# Fitting a minibinder to a PRORP repeat surface

The binder covers a largely helical surface, where aromatic and aliphatic side chains lie beside charged residues and stretches of loop. This surface belongs to the pentacotripeptide-repeat region of a PRORP domain-containing protein from Selaginella moellendorffii. All structures and binding effects described here are computed predictions, not laboratory measurements.

The target sequence: MEERNLVSWIAMLTAYSRNGHIREAKTLFLRMPGHNVDSWNAMLAALLHGGRSLDAIDLFFALPAMAIDPRDTSFSCVLAACSRVGDFSRARACFRSMTVDYALQPTRQHHCCVIDALGRAKYLAGARDLLESMPFVPDPLDWRCLGAIAII

The starting minibinder, 68 residues long: MKEKILKKLNKAYEEALARGIEPSFLDQFLEQHLNSLIENAKDEKELKRAVRKKKRFVKRFKKKYLGQ

Modelled complex:
Amino acid sequence: MEERNLVSWIAMLTAYSRNGHIREAKTLFLRMPGHNVDSWNAMLAALLHGGRSLDAIDLFFALPAMAIDPRDTSFSCVLAACSRVGDFSRARACFRSMTVDYALQPTRQHHCCVIDALGRAKYLAGARDLLESMPFVPDPLDWRCLGAIAII
Amino acid sequence: MKEKILKKLNKAYEEALARGIEPSFLDQFLEQHLNSLIENAKDEKELKRAVRKKKRFVKRFKKKYLGQ
């Protein structure tokens, strides 16, 4: 309906994304009559907070094809997603693009996300090798160690 | 004509759903977006361009979800 304007759609989308209500955010986004950087950012945030970090990364890298220029908050979402999954390669690419392509100033948080992605990528590779060599299920202490490293 | 084109090109997406596969959010959006480009094409040039984009998406989709 024409009486719904883009501002109203984005406000509802933002509310769902802040609370991690990813299913509702998806439904709303797919029904919207048009999309802009604010709507895409809200969807990025929804995917991140809803635990769908790989989906958020995929969406971010599709933004140029949609003629959408990422903002500071877009990079915050994608870098956090990369950190959560240990994707250092894409975290580094995003961080470089932020400064080179968009002339945005990285914050301390952006730097930390790249460092965390590097640490998780190296640790996950080592942990995967260990788990694949074990004849039985790892005990809970092994999983706690992985969690403690991810926080650092 | 457009209906027949869409029916053919949407088979892979519909098959994935029938198997219980949930496509990524980006692929859900692209399915809708590319179908809209075909439906709204004003002339044969726009239609051919939209169909080419959709075929490229279908090829990638089959490889990603259906092992083809």
């Amino acid at each position: 309906m024409e009486e719904r304007n883009l501002v109203s759609w984005i406000a509802m989308l933002t509310a769902y994304s802040r609370n991690g209500h990813i299913r509702e955010a998806k439904t709303l986004f797919l029904r919207m009559p048009g999309h802009n950087v604010d709507s895409w950012n809200a969807m990025l945030a929804a995917l991140l907070h809803g635990g769908r970090s790989l989906d958020a990364i995929d969406l971010f890298f599709a933004l140029p094809a949609m003629a959408i220029d990422p903002r500071d908050t877009s990079f915050s979402c994608v870098l956090a997603a990369c950190s959560r999954v240990g994707d250092f390669s894409r975290a580094r690419a995003c961080f470089r693009s932020m400064t080179v392509d968009y002339a945005l100033q990285p914050t301390r948080q952006h730097h930390c996300c790249v460092i965390d992605a590097l640490g998780r990528a190296k640790y996950l590779a080592g942990a995967r090798d260990l788990l694949e060599s074990m004849p039985f299920v790892p005990d809970p202490l092994d999983w706690r160690c992985l969690g403690a490293i991810a926080i650092i | 004509m457009k209906e027949k084109i869409l029916k053919k090109l949407n088979k892979a997406y519909e098959e994935a759903l029938a198997r219980g596969i949930e496509p990524s959010f980006l692929d859900q959006f692209l399915e809708q977006h590319l179908n809209s480009l075909i439906e709204n094409a004003k002339d044969e040039k726009e239609l051919k361009r939209a169909v080419r984009k959709k075929k490229r998406f279908v090829k990638r989709f089959k490889k990603k979800y259906l092992g083809q």

Each mutant is made from, and compared with, the best design so far, called the reference. Substitutions are always in the binder.

## 1. Positions 25 and 26

What happens with tryptophan in place of Phe25 and methionine in place of Leu26? Both sit in the binder's second helix, with unknown partners, since the starting design cannot be placed reliably on the target.

The pair is predicted to diminish binding. The mutant's placement is also uncertain, so contacts offer no explanation.

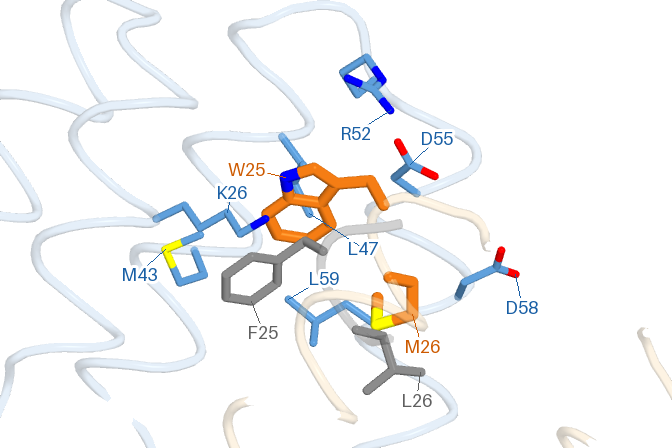
Tryptophan and methionine (orange) in place of Phe25 and Leu26 (gray), with target residues including Met43, Leu47 and Asp58 (blue). Dashes in these pictures mark polar contacts in a single prediction; the text follows the consensus of the predictions, so the two can differ.

## 2. Position 32

Does lysine in place of Gln32 matter? This glutamine, further along the same helix, has no established partner.

Predicted binding is essentially unchanged, and the starting design remains the reference. The added charge brings no defined binding mode.

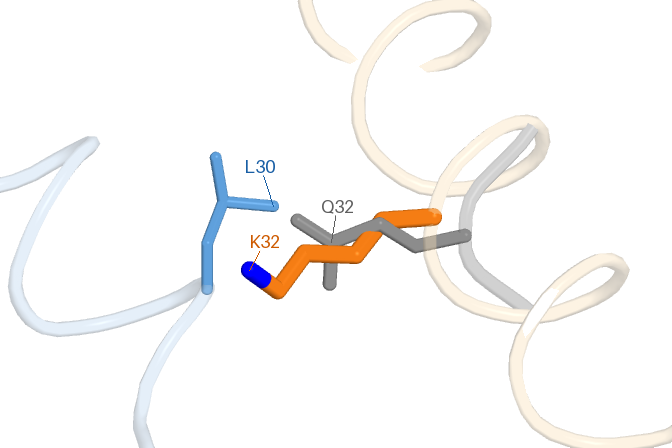
Lysine in place of Gln32, with target Leu30.

## 3. Position 32

What about methionine in place of Gln32, exchanging an amide of unknown contacts for a nonpolar chain?

The calculation disfavors it. With neither design docked dependably, the cause stays open.

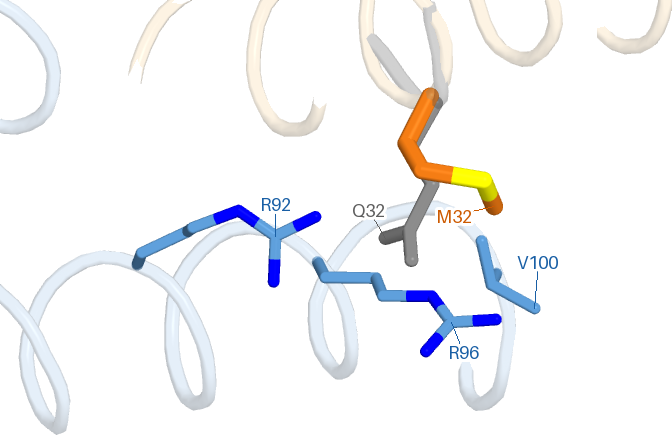
Methionine in place of Gln32, with the old binder overlaid on the new pose and target Arg92, Arg96 and Val100.

## 4. Position 26

How does glutamate in place of Leu26 fare? The leucine has no contacts we can trust.

This substitution is predicted to diminish binding. No clear arrangement emerges, so we can only suspect that negative charge is unwelcome here.

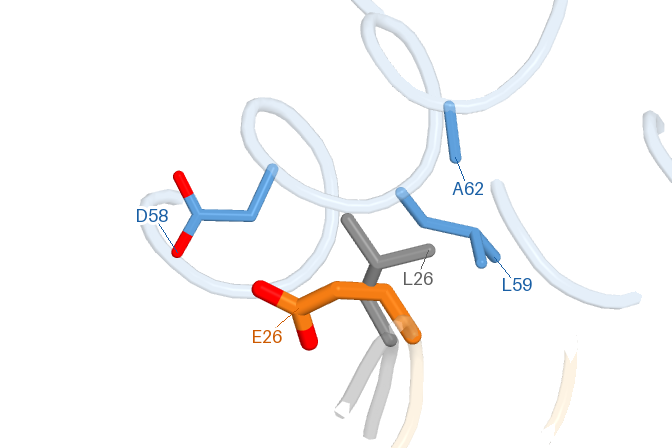
Glutamate in place of Leu26, with target Asp58, Leu59 and Ala62.

## 5. Position 26

And the opposite charge, lysine in place of Leu26? Again, the leucine's partners are unknown.

Lysine is predicted to boost binding, and this mutant becomes the reference. The binder now has a defined position, with its Lys26 resting against target Asp58 and Ala62 and forming a salt bridge to that aspartate. Charge complementarity probably helps locate the helix, which would also explain the glutamate result.

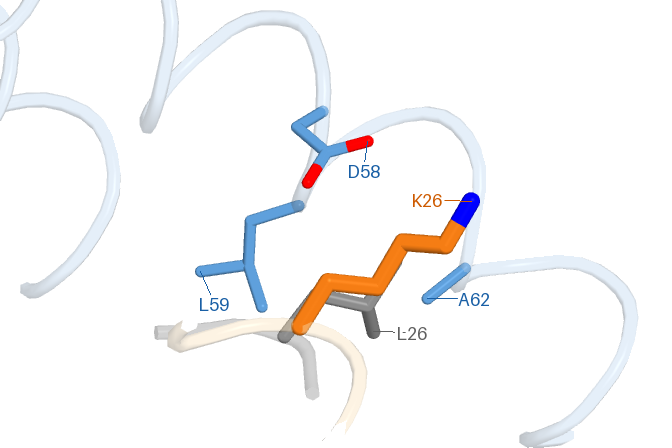
Lysine in place of Leu26, with target Asp58, Leu59 and Ala62.

## 6. Position 25

What follows from aspartate in place of Phe25? In the reference, the ring lies among target Lys26, Phe29, Leu30, Met43, Leu47 and Leu59.

The mutant is disfavored by the calculation, and its placement becomes uncertain. A short, charged side chain probably cannot cover this mostly nonpolar patch, and stripping water from it is costly.

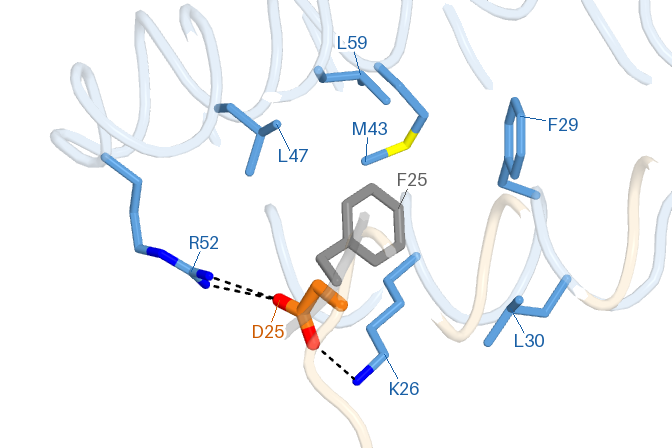
Aspartate in place of Phe25, with target Phe29, Leu30, Met43, Leu47 and Leu59.

## 7. Positions 26 and 32

What do you expect from histidine in place of Lys26 and glutamate in place of Gln32? The lysine pairs with target Asp58, while the glutamine touches target Leu30 and hydrogen-bonds to its backbone.

Together they are predicted to diminish binding sharply, and no dependable pose remains. Histidine is shorter than lysine and mostly neutral, and glutamate lacks glutamine's hydrogen-bond donor, so either could contribute.

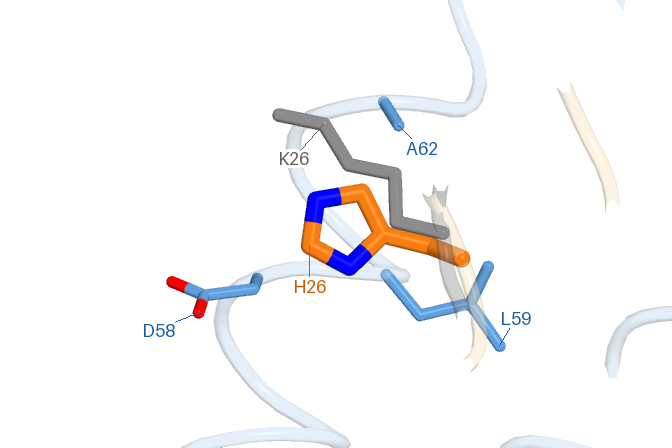
Histidine in place of Lys26, with target Asp58, Leu59 and Ala62.

## 8. Positions 26 and 28

How about asparagine in place of Lys26 with phenylalanine in place of Gln28? The lysine meets target Asp58 and Ala62, and the glutamine only grazes target Leu30.

The calculation strongly disfavors this mutant and cannot settle where it sits. Asparagine cannot form a salt bridge, a likely cost, though this pair alone cannot separate the two effects.

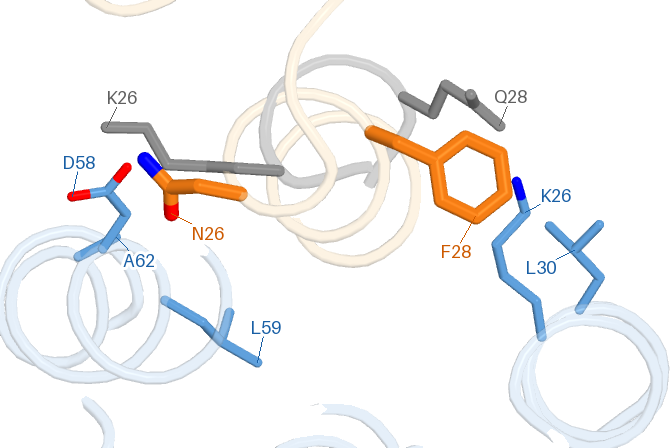
Asparagine and phenylalanine in place of Lys26 and Gln28, with target Lys26, Leu30, Asp58 and Ala62.

## 9. Position 29

What does glutamine in place of Phe29 do? This binder ring contacts the target's own Phe29, along with its Leu30, His35, Trp40 and Met66.

The substitution is predicted to diminish binding greatly, leaving the binder without a clear seat. A flexible, polar amide is presumably a poor replacement for a ring among aromatic and aliphatic neighbors.

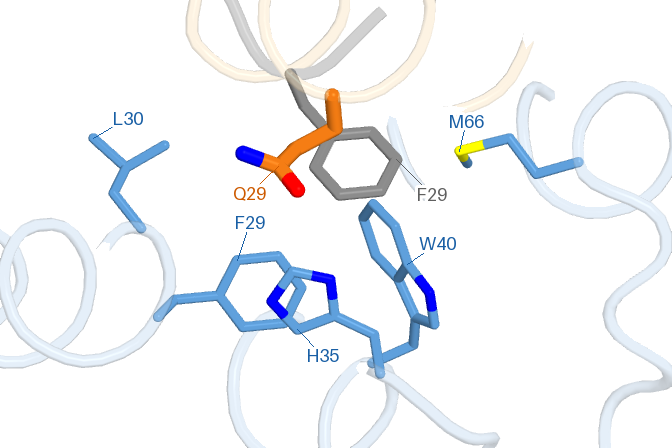
Glutamine in place of Phe29, with target Phe29, Leu30, His35, Trp40 and Met66.

## 10. Positions 25 and 26

What if aspartate in place of Phe25 comes with arginine in place of Lys26? The ring covers the patch around target Leu47, and the lysine reaches target Asp58.

This combination is disfavored by the calculation, as aspartate alone is, and its contacts are unresolved. Arginine keeps the positive charge but apparently cannot make up for the missing ring. Its own merit remains untested.

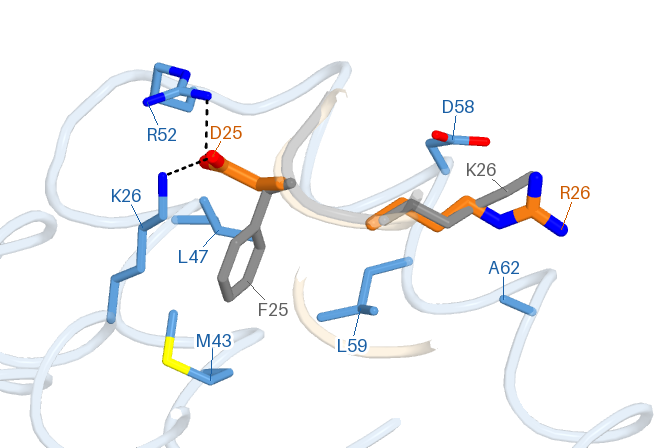
Aspartate and arginine in place of Phe25 and Lys26, with target Met43, Leu47, Arg52 and Asp58.

## 11. Position 26

What does asparagine in place of Lys26 do by itself, at the position facing target Asp58 and Ala62?

It is predicted to diminish binding, and the docking becomes ambiguous. This supports a role for lysine's charge and reach. The loss is smaller than in mutant 8, suggesting that phenylalanine at binder position 28 adds a penalty there.

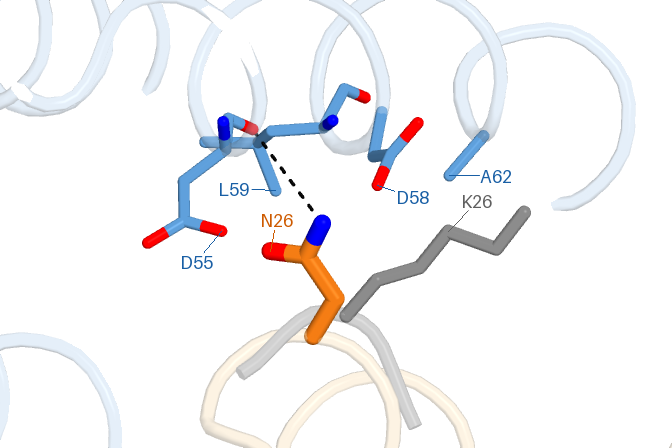
Asparagine in place of Lys26, with target Asp55, Asp58, Leu59 and Ala62.

## 12. Positions 25 and 28

How does the design respond to leucine in place of both Phe25 and Gln28? The ring's neighbors include target Met43, Leu47 and Leu59, while the glutamine just brushes target Leu30.

The calculation heavily disfavors the pair and yields no trustworthy arrangement. Nonpolar character alone may be insufficient at binder position 25, although losing the polar Gln28 could also be responsible.

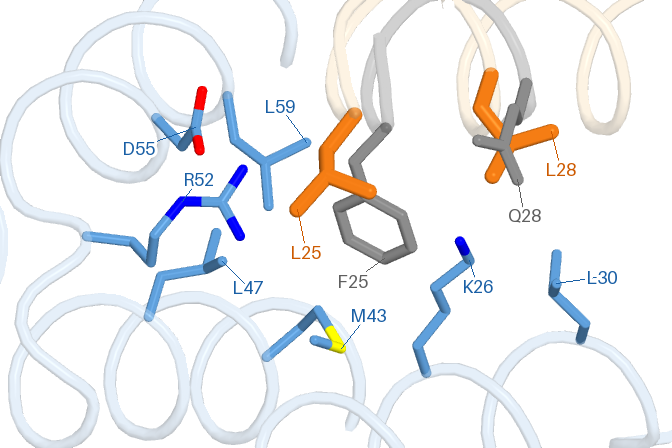
Leucines in place of Phe25 and Gln28, with target Leu30, Met43, Leu47 and Leu59.

## 13. Positions 26 and 30

What comes of glutamate in place of Lys26 and lysine in place of Leu30? The existing lysine pairs with target Asp58, and the leucine lightly touches target Ala62 and Ala65.

These substitutions are predicted to diminish binding severely, with no definite pose. Glutamate would plausibly repel target Asp58, and a lysine one helical turn away does not appear to compensate.

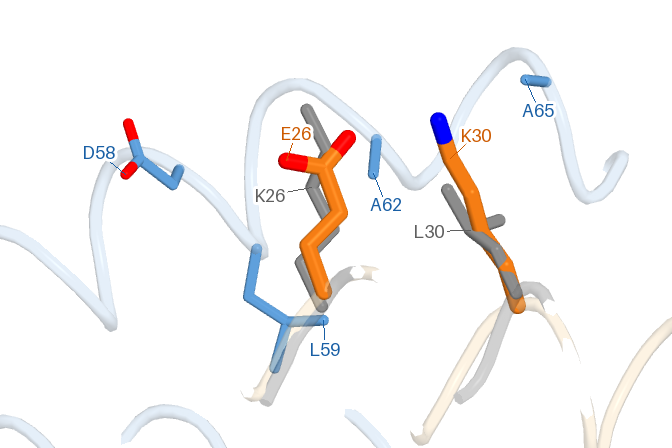
Glutamate and lysine in place of Lys26 and Leu30, with target Asp58, Leu59, Ala62 and Ala65.

## 14. Positions 32 and 33

What happens with glycine in place of Gln32 and tyrosine in place of His33? The glutamine hydrogen-bonds to the backbone of target Leu30, and the histidine rests on target Met66.

The calculation strongly favors this mutant, which becomes the reference. Binder Tyr33 lies against target Phe29, His35, Trp40 and Met66, while Gly32 scarcely reaches target Leu30. The binder also shifts. Its Phe25 leaves target Lys26, Phe29 and Leu30 and gains target Ile22 and Asp55, and its Lys26 picks up target Leu59.

Broader aromatic packing by tyrosine is a plausible reason, but glycine may make room for the shift, so neither substitution earns the credit alone.

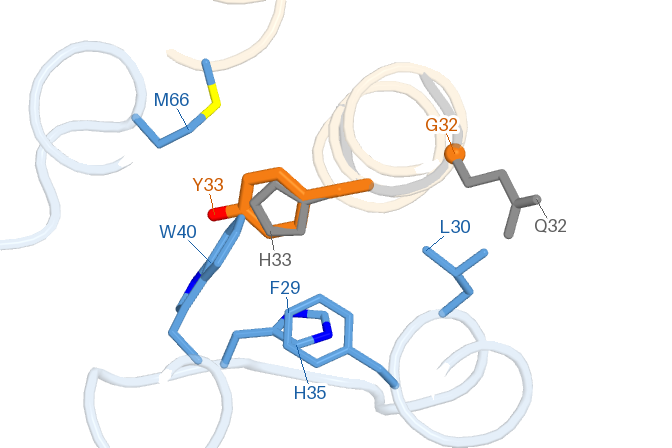
Glycine and tyrosine in place of Gln32 and His33, with the old binder overlaid on the new pose and target Phe29, Leu30, His35, Trp40 and Met66.

## 15. Positions 36 and 39

What about glutamate in place of Ser36 and lysine in place of Glu39? The serine skims target Leu30, Met32 and His35, while binder Glu39 has no lasting partner.

Predicted binding stays about level, so the reference stands. Binder Glu36 leans on target Leu30 and Lys39 finds no consistent contact, suggesting that both lie outside the interface's core.

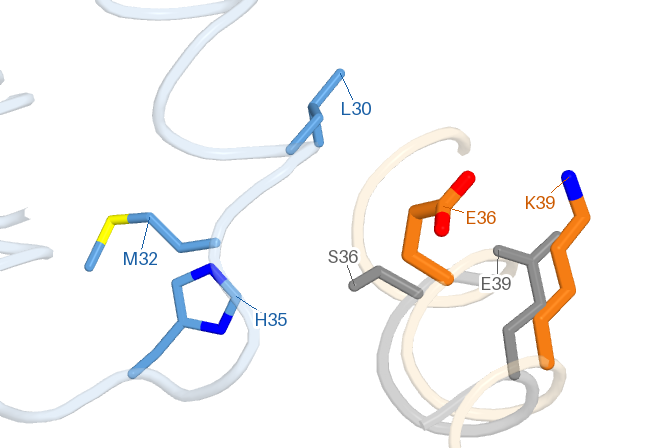
Glutamate and lysine in place of Ser36 and Glu39, with target Leu30, Met32 and His35.

## 16. Position 39

And lysine in place of Glu39 alone, where the glutamate makes no persistent contact with the target?

The calculation shows no real preference, and the substitution is not kept. The lysine also stays unengaged, which probably explains why reversing the charge matters so little.

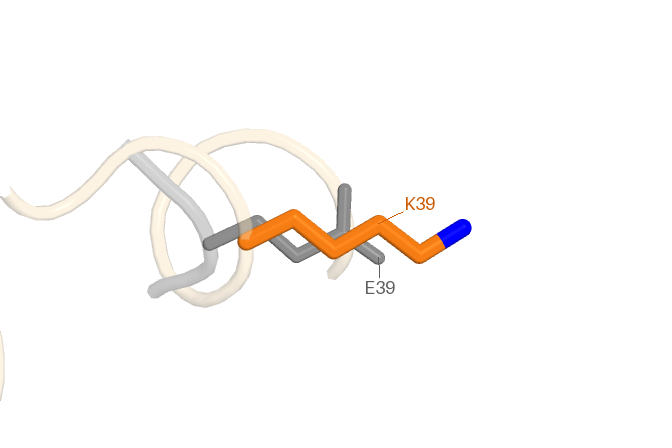
Lysine in place of Glu39, with no target residue near enough to draw.

## 17. Positions 28 and 32

What results from glutamate in place of Gln28 and lysine in place of Gly32? The old residues make only glancing contact with target Lys26 and Leu30, respectively.

Predicted binding hardly moves, and the reference is retained. Binder Glu28 forms a salt bridge with target Lys26, which binder Phe25 now touches too. Binder Lys32 lies against target Leu30 but brings its positive charge close to target Lys26. Attraction and repulsion may cancel, or both may be weak.

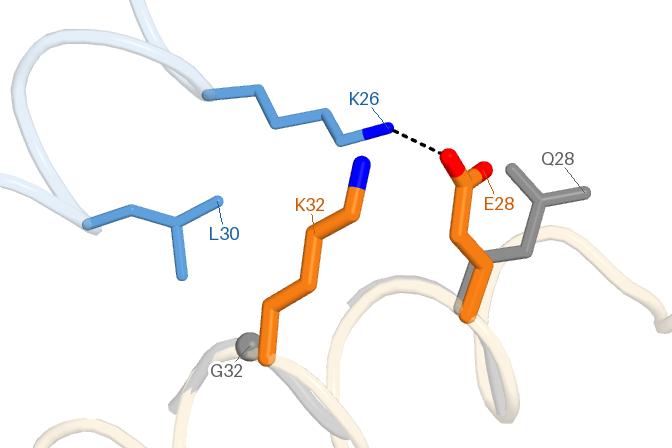
Glutamate and lysine in place of Gln28 and Gly32, with target Lys26 and Leu30.

## 18. Position 33

How does arginine in place of Tyr33 fare? The tyrosine sits against target Phe29, His35, Trp40 and Met66.

Arginine is predicted to diminish binding steeply, and the binder can no longer be placed with assurance. Although arginine can stack on aromatic rings, this site seems to prefer an uncharged ring.

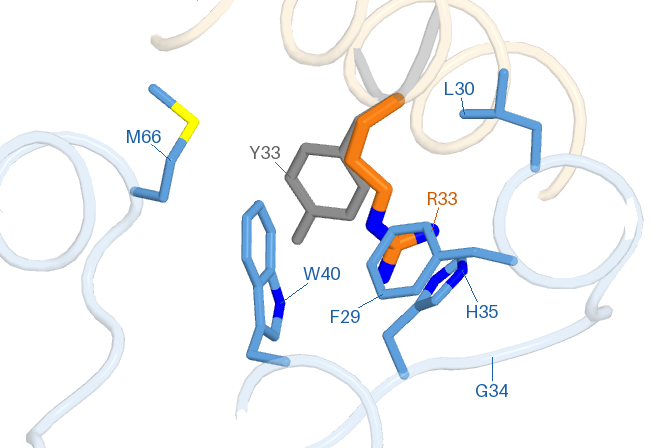
Arginine in place of Tyr33, overlaid on the earlier design's pose, with target Phe29, His35, Trp40 and Met66.

## 19. Positions 25 and 34

What do you expect from arginine in place of Phe25 and valine in place of Leu34? The ring contacts target Ile22, Leu47 and Asp55, and the leucine touches target Met66.

The pair is strongly disfavored by the calculation. Binder Arg25 forms a salt bridge with target Asp55 but sits near the like-charged target Arg52, and Val34 has no stable contact. Binder Asn40 gains a hydrogen bond to the backbone of target Met32, while binder Lys26 loses its salt bridge to target Asp58. The new polar contacts probably cannot repay that loss and the missing nonpolar packing, though each substitution's share is unknown.

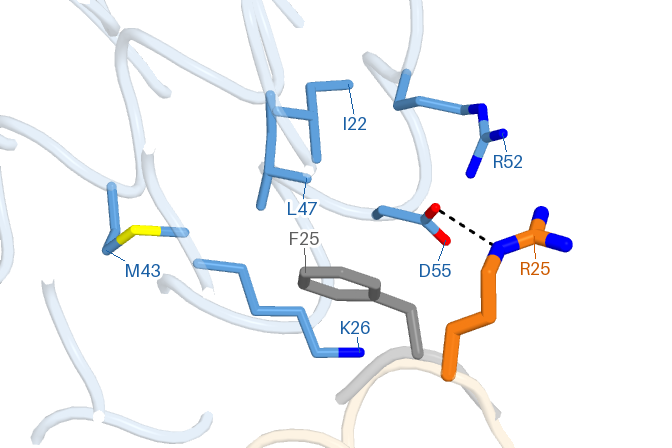
Arginine in place of Phe25, with target Ile22, Leu47, Arg52 and Asp55.

## What the target asks of a binder

The best design is mutant 14, strongly favored by the calculation over the start. It carries lysine in place of Leu26, glycine in place of Gln32 and tyrosine in place of His33.

Its sequence: MKEKILKKLNKAYEEALARGIEPSFKDQFLEGYLNSLIENAKDEKELKRAVRKKKRFVKRFKKKYLGQ

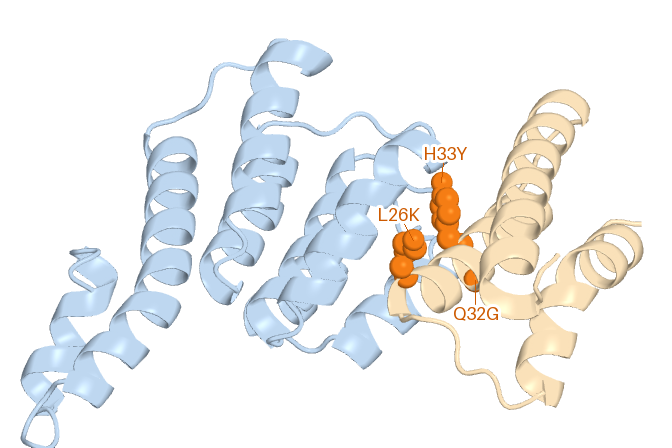
The final complex, with the target pale blue, the binder pale orange and side chains that differ from the start as orange spheres.

The predictions favor a helix that presents aromatic rings along one face. Binder Phe25 covers target Ile22, Leu47 and Asp55. Binder Phe29 meets target Lys26, Phe29, Trp40, Met43 and Leu59, and binder Tyr33 lies against target Phe29, His35, Trp40 and Met66. Beside these rings, the predictions favor a long, positive side chain at binder position 26, where lysine pairs with target Asp58.

Supporting contacts gather around target Met66. Binder Leu30 and Leu34 both touch it, the former also reaching target Trp40, and Lys53 in the binder's third helix hydrogen-bonds to its backbone. None of these binder residues is tested alone.

In the best design, the charged substitutions tried at binder positions 28, 32, 36 and 39 leave predicted binding much the same. What the predictions advise against is a neutral or acidic replacement for binder Lys26, or a charged or amide side chain in place of the rings at 25, 29 and 33, even when a new salt bridge is on offer.